Scientist: How does a binder hold a surface that is greasy in the middle and charged around the edges? This target's helices offer proline, leucine, isoleucine and valine, with aspartates and lysines close by and a tryptophan in a neighbouring loop. It is a c-type cytochrome, a haem protein of the electron-carrying kind, from Leptothrix ochracea, and the sequence may be one domain of it.

Target sequence: MSSIFSIRSATTRTLMVGVLGSVALLGSTASWSLDASAAEALARRNNCFKCHSSSGSGEAPPFKVLAAKYKGKAEAPDHLLKHLKTAPKVKAKDSEDEEEHLIIKAKDDADISNLVAWILAQ

The binder is a nanobody, which grips through three loops, CDR1 to CDR3. Residues are counted straight along each chain.

Starting design, the first baseline: QVQLVESGGGLVQAGGSLRLSCAASGSISSILSMGWYRQAPGKERELVAAILPVAGNAYYADSVKGRFTISRDNAKNTVYLQMNSLKPEDTAVYYCAAGSISSLKKYWGQGTQVTVSS

The two are predicted to dock like this:
Amino acid sequence: MSSIFSIRSATTRTLMVGVLGSVALLGSTASWSLDASAAEALARRNNCFKCHSSSGSGEAPPFKVLAAKYKGKAEAPDHLLKHLKTAPKVKAKDSEDEEEHLIIKAKDDADISNLVAWILAQ
Amino acid sequence: QVQLVESGGGLVQAGGSLRLSCAASGSISSILSMGWYRQAPGKERELVAAILPVAGNAYYADSVKGRFTISRDNAKNTVYLQMNSLKPEDTAVYYCAAGSISSLKKYWGQGTQVTVSS
Repeated sequence: MSSIFSIRSATTRTLMVGVLGSVALLGSTASWSLDASAAEALARRNNCFKCHSSSGSGEAPPFKVLAAKYKGKAEAPDHLLKHLKTAPKVKAKDSEDEEEHLIIKAKDDADISNLVAWILAQ
Repeated sequence: QVQLVESGGGLVQAGGSLRLSCAASGSISSILSMGWYRQAPGKERELVAAILPVAGNAYYADSVKGRFTISRDNAKNTVYLQMNSLKPEDTAVYYCAAGSISSLKKYWGQGTQVTVSS
């Protein structure tokens, strides 16, 4: 009568990082998250701060002023998106002339979505 | 291309609660905004609540402020509408909607009926 070979439960608490063989490609989820560094970099590459200077000295309001203006307004995201993609006529500070707003240059739509969300979160 | 699938509607007594869900699939990185609209018989479709999934900013119609809460679960690409203190006036078909950057227009779900009995 055998029977009770208590098989030693191998305590596999060896969290060993023999990671060399594991190509855990965990980063491929297409989910929503705000990337403030990427948003700021995109804004700089598009020269947004030349007009939207943080000091208020530029030809357009700082992003913080825009975010406060749009707070609680359900139309704000779609309005900003159109503003960035359709070159609407705008009036610079201290000018009576209208100019076309810059059309944003970005690699893909996710970058633009991230920027709009970042602006509205200022 | 974005697909939206709603669930969670039903019949509830006044003062009760329901939770609506909207799961997004397809080109979710092109979604700027998601939200809920409702349409009662003989009325125009109206905005109830909206959220920026990326930042979590939420927006509400005045008629639902303090009673409804929109939220997101980014791991599931799902947006929720928690509806508390329901009133007969909240009876409507509720539609999930998503604003798309690539098309500059909204995608719509099929709608889910919410009926609040007095």

Colleague: Every pose and every outcome we discuss comes from a structure prediction model, not from an experiment. In the starting pose, CDR1 and CDR3 lie over the greasy helices, while CDR2 reaches towards the loops.

Scientist: Step 1 pairs I28K with I31T in CDR1. In the baseline, the backbones of Ile28 and Ile31 hydrogen-bond to the target's Trp32 and Ser113. What happens?

Colleague: The pair ranks far worse, so the baseline stays. The model no longer settles on a pose it trusts, so no new contacts can be read. Both mutations swap a greasy side chain for a polar or charged one, which may suit this surface poorly, but their effects can't be separated.

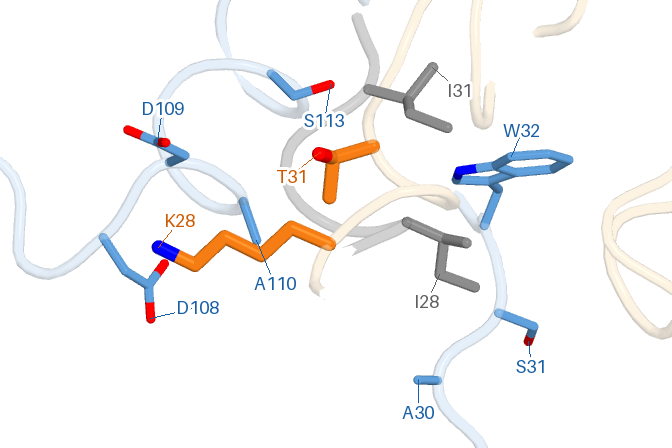
I28K and I31T laid onto the starting design's pose, with old side chains gray, new ones orange and target residues, including Trp32, Asp109 and Ser113, blue. Only one of the repeated predictions is pictured each time, with dashes for its possible hydrogen bonds; a bond that most other predictions lack is treated as absent in the text.

Scientist: Step 2 is S102F in CDR3. Ser102 uses its backbone to hydrogen-bond the target's Asp109. Does a large aromatic ring work there?

Colleague: Computed binding goes far down, and the baseline is unchanged. Again no reliable pose emerges. Phe is much bulkier than Ser, so it probably doesn't fit where the backbone has to come close.

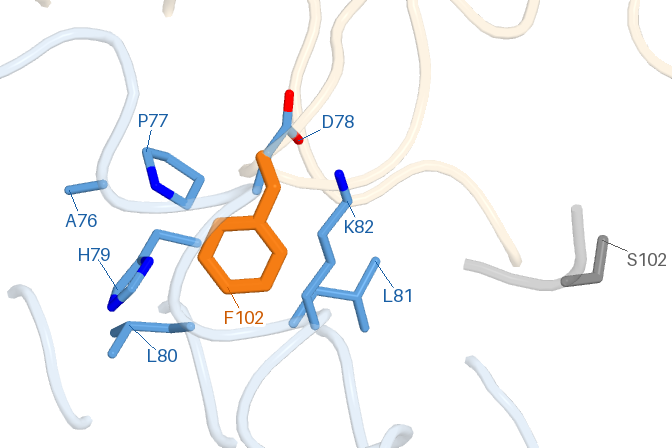
S102F laid onto the earlier design's pose, with target residues including Pro77, Asp78 and Leu81.

Scientist: Step 3 is A55N in CDR2, where Ala55 rests on the target's Ala117. What does the longer, polar side chain do?

Colleague: It ranks far better and becomes the new baseline. Asn55 now lies against the target's Leu34 instead of Ala117. Its extra reach may help, though one exchanged contact hardly accounts for so large a gain. Elsewhere, binder Ser33 gains a hydrogen bond to the target's Asp78, and Ile31 trades its bond to Ser113 for contact with Trp32.

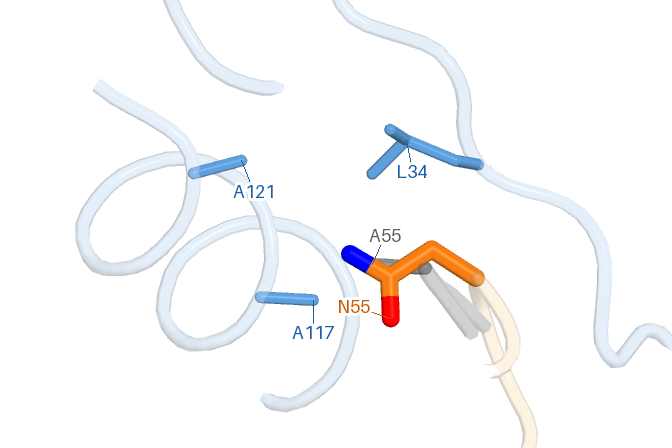
A55N, with target residues Leu34, Ala117 and Ala121.

Scientist: Step 4 is L32H in CDR1. Leu32 sits among the target's Pro77, Leu81, Ser113 and Val116. Can His replace it?

Colleague: No, it ranks far worse, and the A55N design remains the baseline. His32 gains hydrogen bonds to Ser113 and to the backbone of Pro77, yet binder Ser30 loses its bond to the target's Asp109. A polar ring is likely a poor substitute for a greasy side chain here.

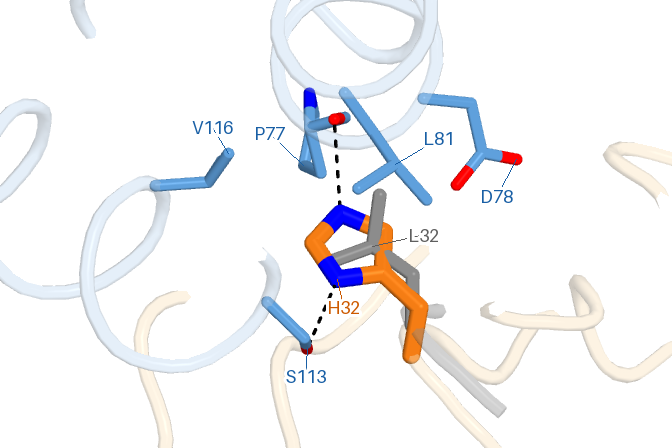
L32H, with target residues Pro77, Asp78, Leu81, Ser113 and Val116.

Scientist: Step 5 joins two CDR2 mutations, P53L and Y59D. Pro53 touches the target's Trp32, and Tyr59 covers Gly72, Lys73, Ala74 and Pro77. How do they do together?

Colleague: Computed binding drops a long way, so nothing is carried forward. Leu53 still meets Trp32, and Asp59 loses only Pro77. The larger losses are elsewhere: Ser30 to Asp109, Ile31 to Trp32 and Asn55 to Leu34. The contacts don't say which mutation is to blame.

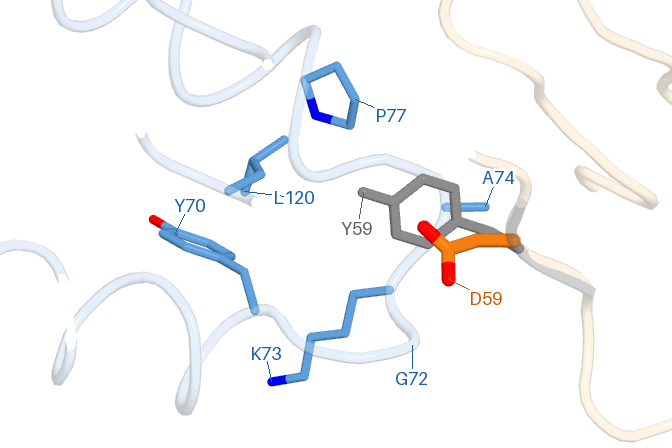
Y59D, with target residues including Gly72, Lys73, Ala74 and Pro77.

Scientist: Step 6 is G56N, also in CDR2, at a residue with no steady contact of its own. Does it matter?

Colleague: It does: the variant ranks worse, and the baseline holds. Asn56 finds no partner either, but Ile28 and Ile31 come away from the target's Trp32, and Val54 loses its backbone bond to Leu34. Adding a side chain where Gly had none may disturb the loop.

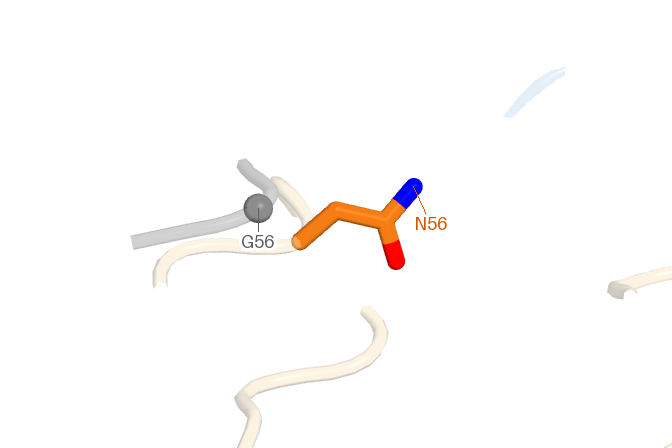
G56N, where no target residue is close enough to be drawn.

Scientist: Step 7 is P53A, which tests Pro53 by itself. What becomes of its contact with the target's Trp32?

Colleague: The contact disappears and the design ranks worse, leaving the baseline in place. Ile28 and Ile31 also let go of Trp32. Val54 picks up Ser33 and Asn114 on the target, without making up the difference. Ala is probably too small to reach the tryptophan.

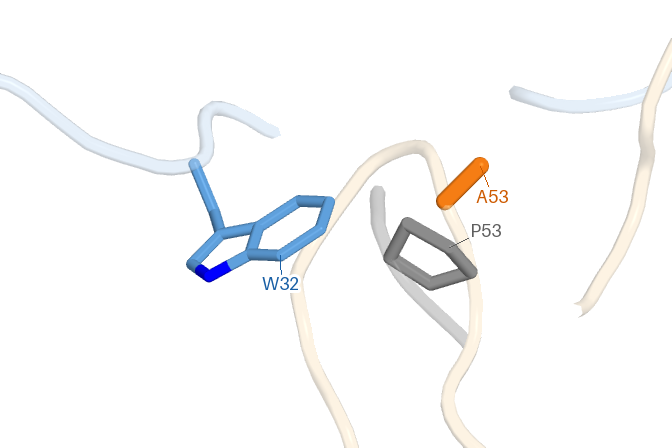
P53A, with target residue Trp32.

Scientist: Step 8 is Y59S, which removes the aromatic ring of Tyr59 from the target's Gly72, Lys73, Ala74 and Pro77. What is the cost?

Colleague: Almost none: it ranks about level, and the baseline keeps its Tyr. Ser59 still touches Gly72 and Ala74. The ring's extra contacts seem to add little to the predicted binding.

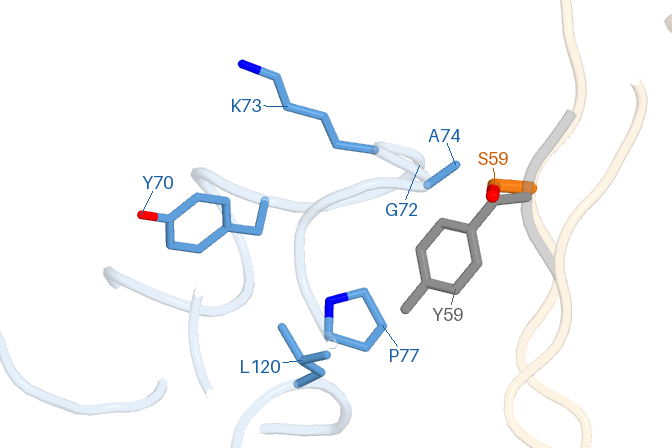
Y59S, with target residues including Gly72, Lys73, Ala74 and Pro77.

Scientist: Step 9 combines S30G and L32R in CDR1. Ser30 hydrogen-bonds the target's Asp109, and Leu32 fills the greasy site. What does the pair do?

Colleague: It ranks far worse, with no dependable pose, and is dropped. Gly has no side chain to bond Asp109, and Arg brings charge to a greasy spot. Either could be responsible.

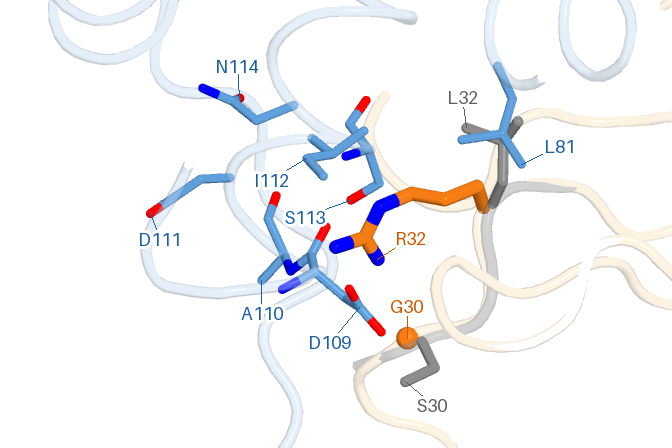
S30G and L32R laid onto the earlier design's pose, with target residues including Leu81, Asp109 and Ser113.

Scientist: Step 10 is I31P. Ile31, in CDR1, leans on the target's Trp32. Will Pro do?

Colleague: Computed binding goes far down, and the baseline stands. Pro31 leaves Trp32 and only grazes Ser113. The Ser30 bond to Asp109 and the Asn55 contact with Leu34 go too. Pro is rigid, so it may force CDR1 out of shape.

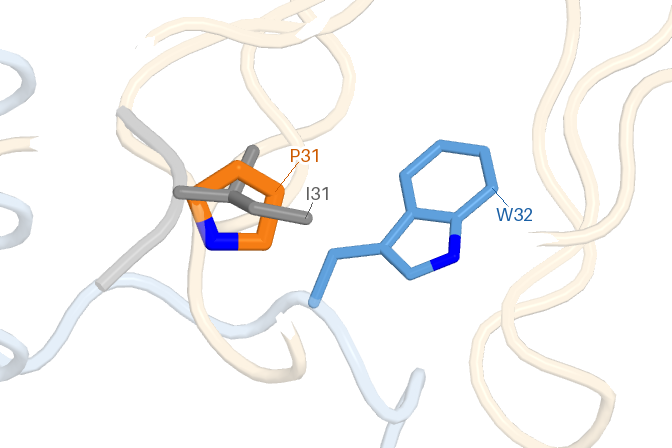
I31P, with target residue Trp32.

Scientist: Step 11 is I101L in CDR3. Ile101 packs against the target's Leu81, Asp109, Ile112 and Ser113, and its backbone bonds Lys85. Leu is just as greasy, so is it equivalent?

Colleague: Not according to the model, which ranks it far worse and gives no firm pose. The baseline keeps Ile. Size and greasiness are the same, so the different branching of the side chain presumably matters.

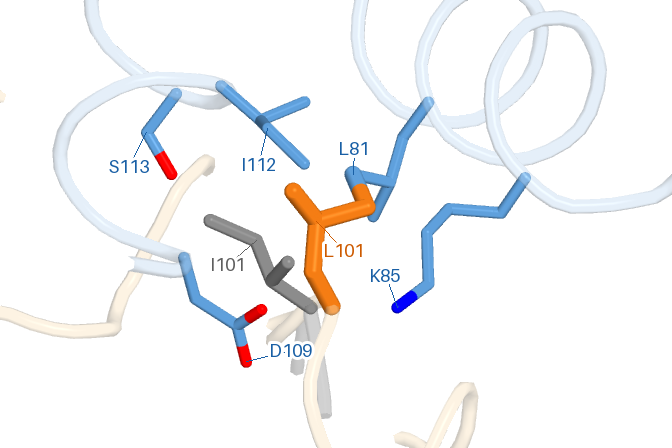
I101L, with target residues Leu81, Lys85, Asp109, Ile112 and Ser113.

Scientist: Step 12 pairs L32Y in CDR1 with Y59R in CDR2. Do new polar contacts help?

Colleague: The pair ranks worse, and the baseline is kept. Tyr32 bonds the target's Asp78 but loses Val116, while Arg59 bonds the backbones of Tyr70 and Lys73. Ile101 also loses Ser113. The added hydrogen bonds apparently don't repay what is disturbed, though the two effects remain tangled.

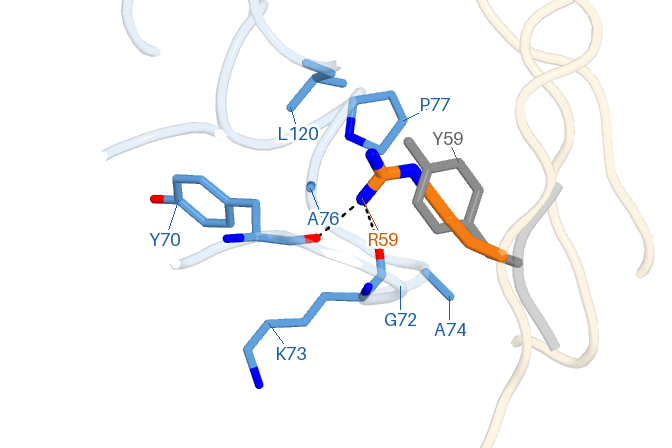
Y59R, with target residues including Tyr70, Gly72, Lys73 and Pro77.

Scientist: Step 13 joins N57A in CDR2, at a residue without steady contact, to K106R in CDR3, where Lys106 forms a salt bridge with the target's Asp78. What is the result?

Colleague: It ranks better, and both mutations enter the baseline. Arg106 keeps the salt bridge, as its positive charge would suggest, and Ala57 still touches nothing. Ser102 regains its backbone bond to Asp109, while Ser33 loses its bond to Asp78. Which mutation helps is unresolved.

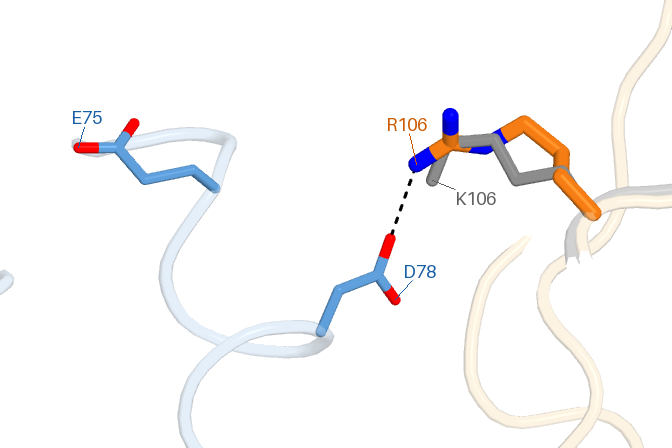
K106R, with target residues Glu75 and Asp78.

Scientist: Step 14 puts L32H together with S33T, its neighbour in CDR1. Ser33 now only grazes the target's Asp78. Does the new context change anything?

Colleague: Computed binding again falls far, so neither is kept. Thr33 does reach Pro77 and bond Asp78, and His32 makes its hydrogen bonds, but Ser30 loses Asp109 and Ser29 loses Ala110. L32H did as badly alone, so polarity at 32 is the likelier fault, and Thr33 can't be judged from this.

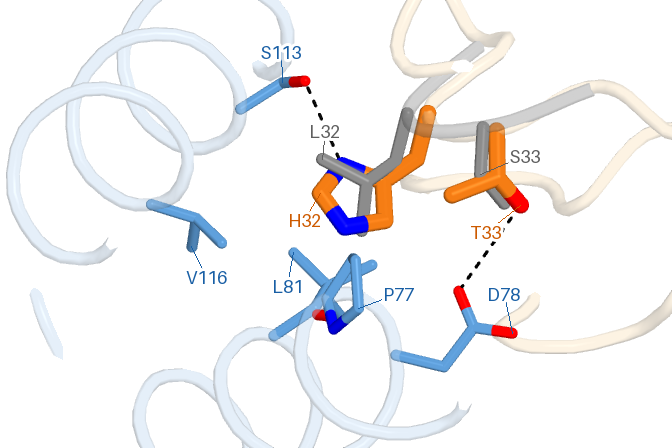
L32H and S33T, with target residues Pro77, Asp78, Leu81, Ser113 and Val116.

Scientist: Step 15 takes S33T with G99L instead. Gly99, in CDR3, has no steady contact. What do the two bring?

Colleague: The design ranks better, and both join the baseline. Leu99 packs against the target's Asp78 and Leu81, and Thr33 against Pro77. More greasy cover over the helix plausibly helps, although Met34 and Asn77 lose Trp32. The credit can't be divided.

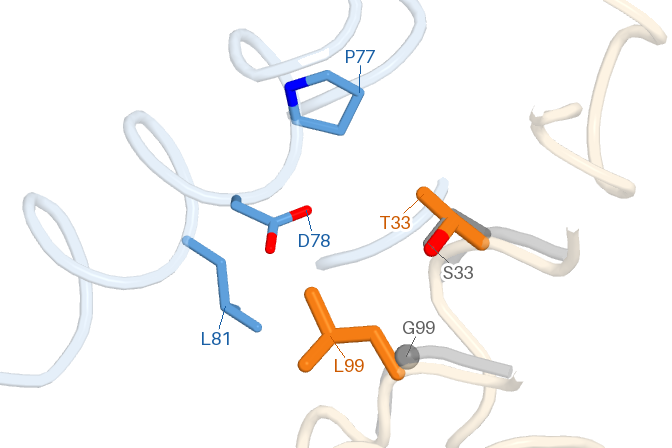
S33T and G99L, with target residues Pro77, Asp78 and Leu81.

Scientist: Step 16 is L32V, greasy but shorter. Is that enough among the target's Pro77, Leu81, Ser113 and Val116?

Colleague: It ranks far worse, and Leu32 stays in the baseline. Val32 reaches only Val116, and Ile101 loses its backbone bond to Lys85. Val is probably too small to fill the space.

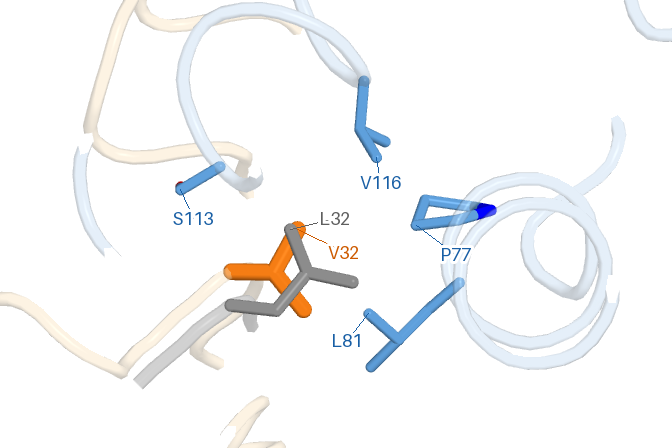
L32V, with target residues Pro77, Leu81, Ser113 and Val116.

Scientist: Step 17 is S100N in CDR3, where Ser100 just brushes the target's Leu81. Any effect?

Colleague: No real change in rank, so the baseline remains. Asn100 brushes Leu81 in the same way. Met34 and Asn77 regain Trp32, and Ser102 bonds Asp109, without any visible benefit. This position seems to sit at the margin.

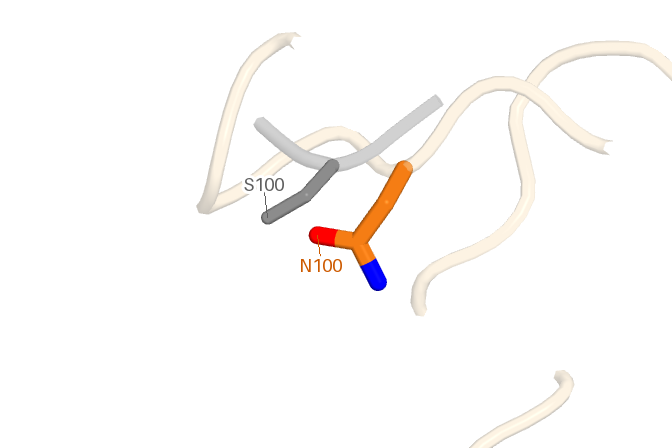
S100N, where no target residue is close enough to be drawn.

Scientist: Step 18 sets aromatic rings at two greasy positions, L32F in CDR1 and L99F in CDR3. Does more bulk help?

Colleague: It ranks worse, and the baseline keeps both Leu residues. Phe32 holds all of Leu32's contacts and Phe99 adds the target's Lys82, but Ser30 loses Asp109 and Ser29 loses Ala110. The larger rings may crowd CDR1, and the pair doesn't show which one matters.

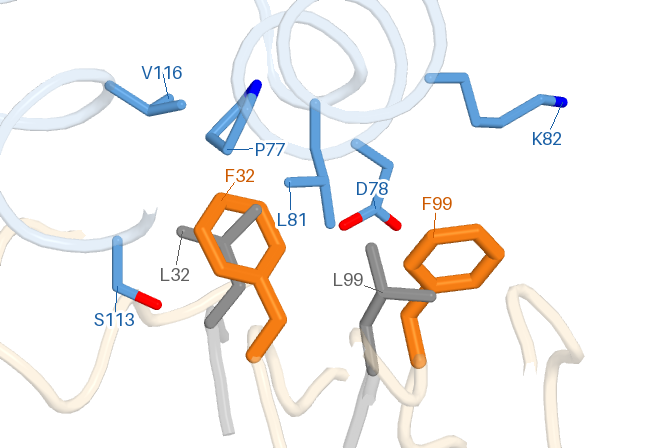
L32F and L99F, with target residues including Pro77, Asp78, Leu81 and Lys82.

Scientist: Step 19 combines V54F in CDR2 with I101L in CDR3. Val54 only skims the target's Ser33, Leu34, Asn114 and neighbours. What does the model say?

Colleague: Far worse, so the baseline is unchanged. Phe54 gains Trp32, Ala110, Ser113 and Asn114, and Leu101 keeps its packing but loses the backbone bond to Lys85. I101L was just as harmful alone, so it is the likelier cause; V54F is untested by itself.

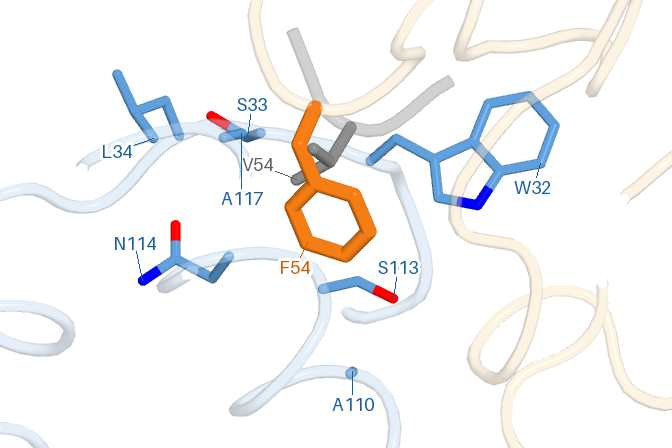
V54F, with target residues including Trp32, Leu34, Ser113 and Asn114.

Scientist: Which design stands at the end?

Colleague: The baseline from step 15, carrying A55N, N57A, K106R, S33T and G99L. It ranks far better than the start, and its predicted interface is confident.

Final design: QVQLVESGGGLVQAGGSLRLSCAASGSISSILTMGWYRQAPGKERELVAAILPVNGAAYYADSVKGRFTISRDNAKNTVYLQMNSLKPEDTAVYYCAALSISSLKRYWGQGTQVTVSS

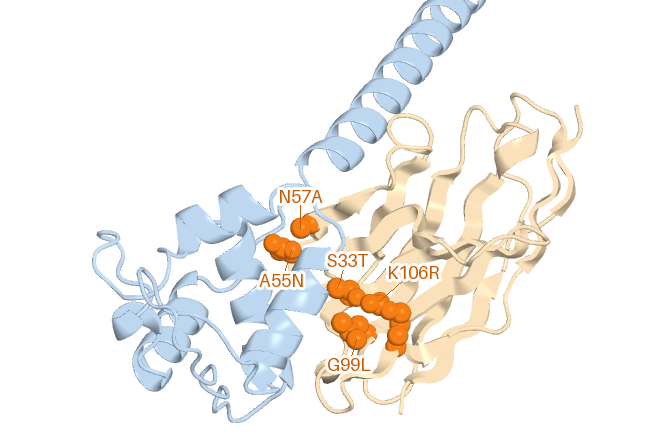
The whole final complex, target pale blue and binder pale orange, with the side chains that differ from the start as orange spheres.

Scientist: So what does this target want from a binder?

Colleague: The predictions favor a greasy core with a few well-placed polar anchors. Position 32 wants Leu: Val, His and every pairing with Arg, Tyr or Phe there rank lower. Position 101 wants Ile, not even Leu. Leu99 seems to extend that core over the target's Leu81, though it was only gained together with Thr33.

Around the core, a positive side chain at 106 answers the target's Asp78; Arg arrived with N57A, so its edge over Lys is unproven. Ser30 and the backbone of Ser102 serve Asp109, and Phe at 102 is to be avoided. In CDR2, Asn55 is the clearest single gain, Pro53 is worth keeping against Trp32, and Gly56 is best left bare. Tyr59 can shrink to Ser at little predicted cost.

Scientist: And the general caution?

Colleague: Avoid Pro at 31, and be wary of polar or charged swaps in CDR1. New contacts alone are a poor guide: several variants gain hydrogen bonds or packing and still rank worse when the core or its anchors are disturbed.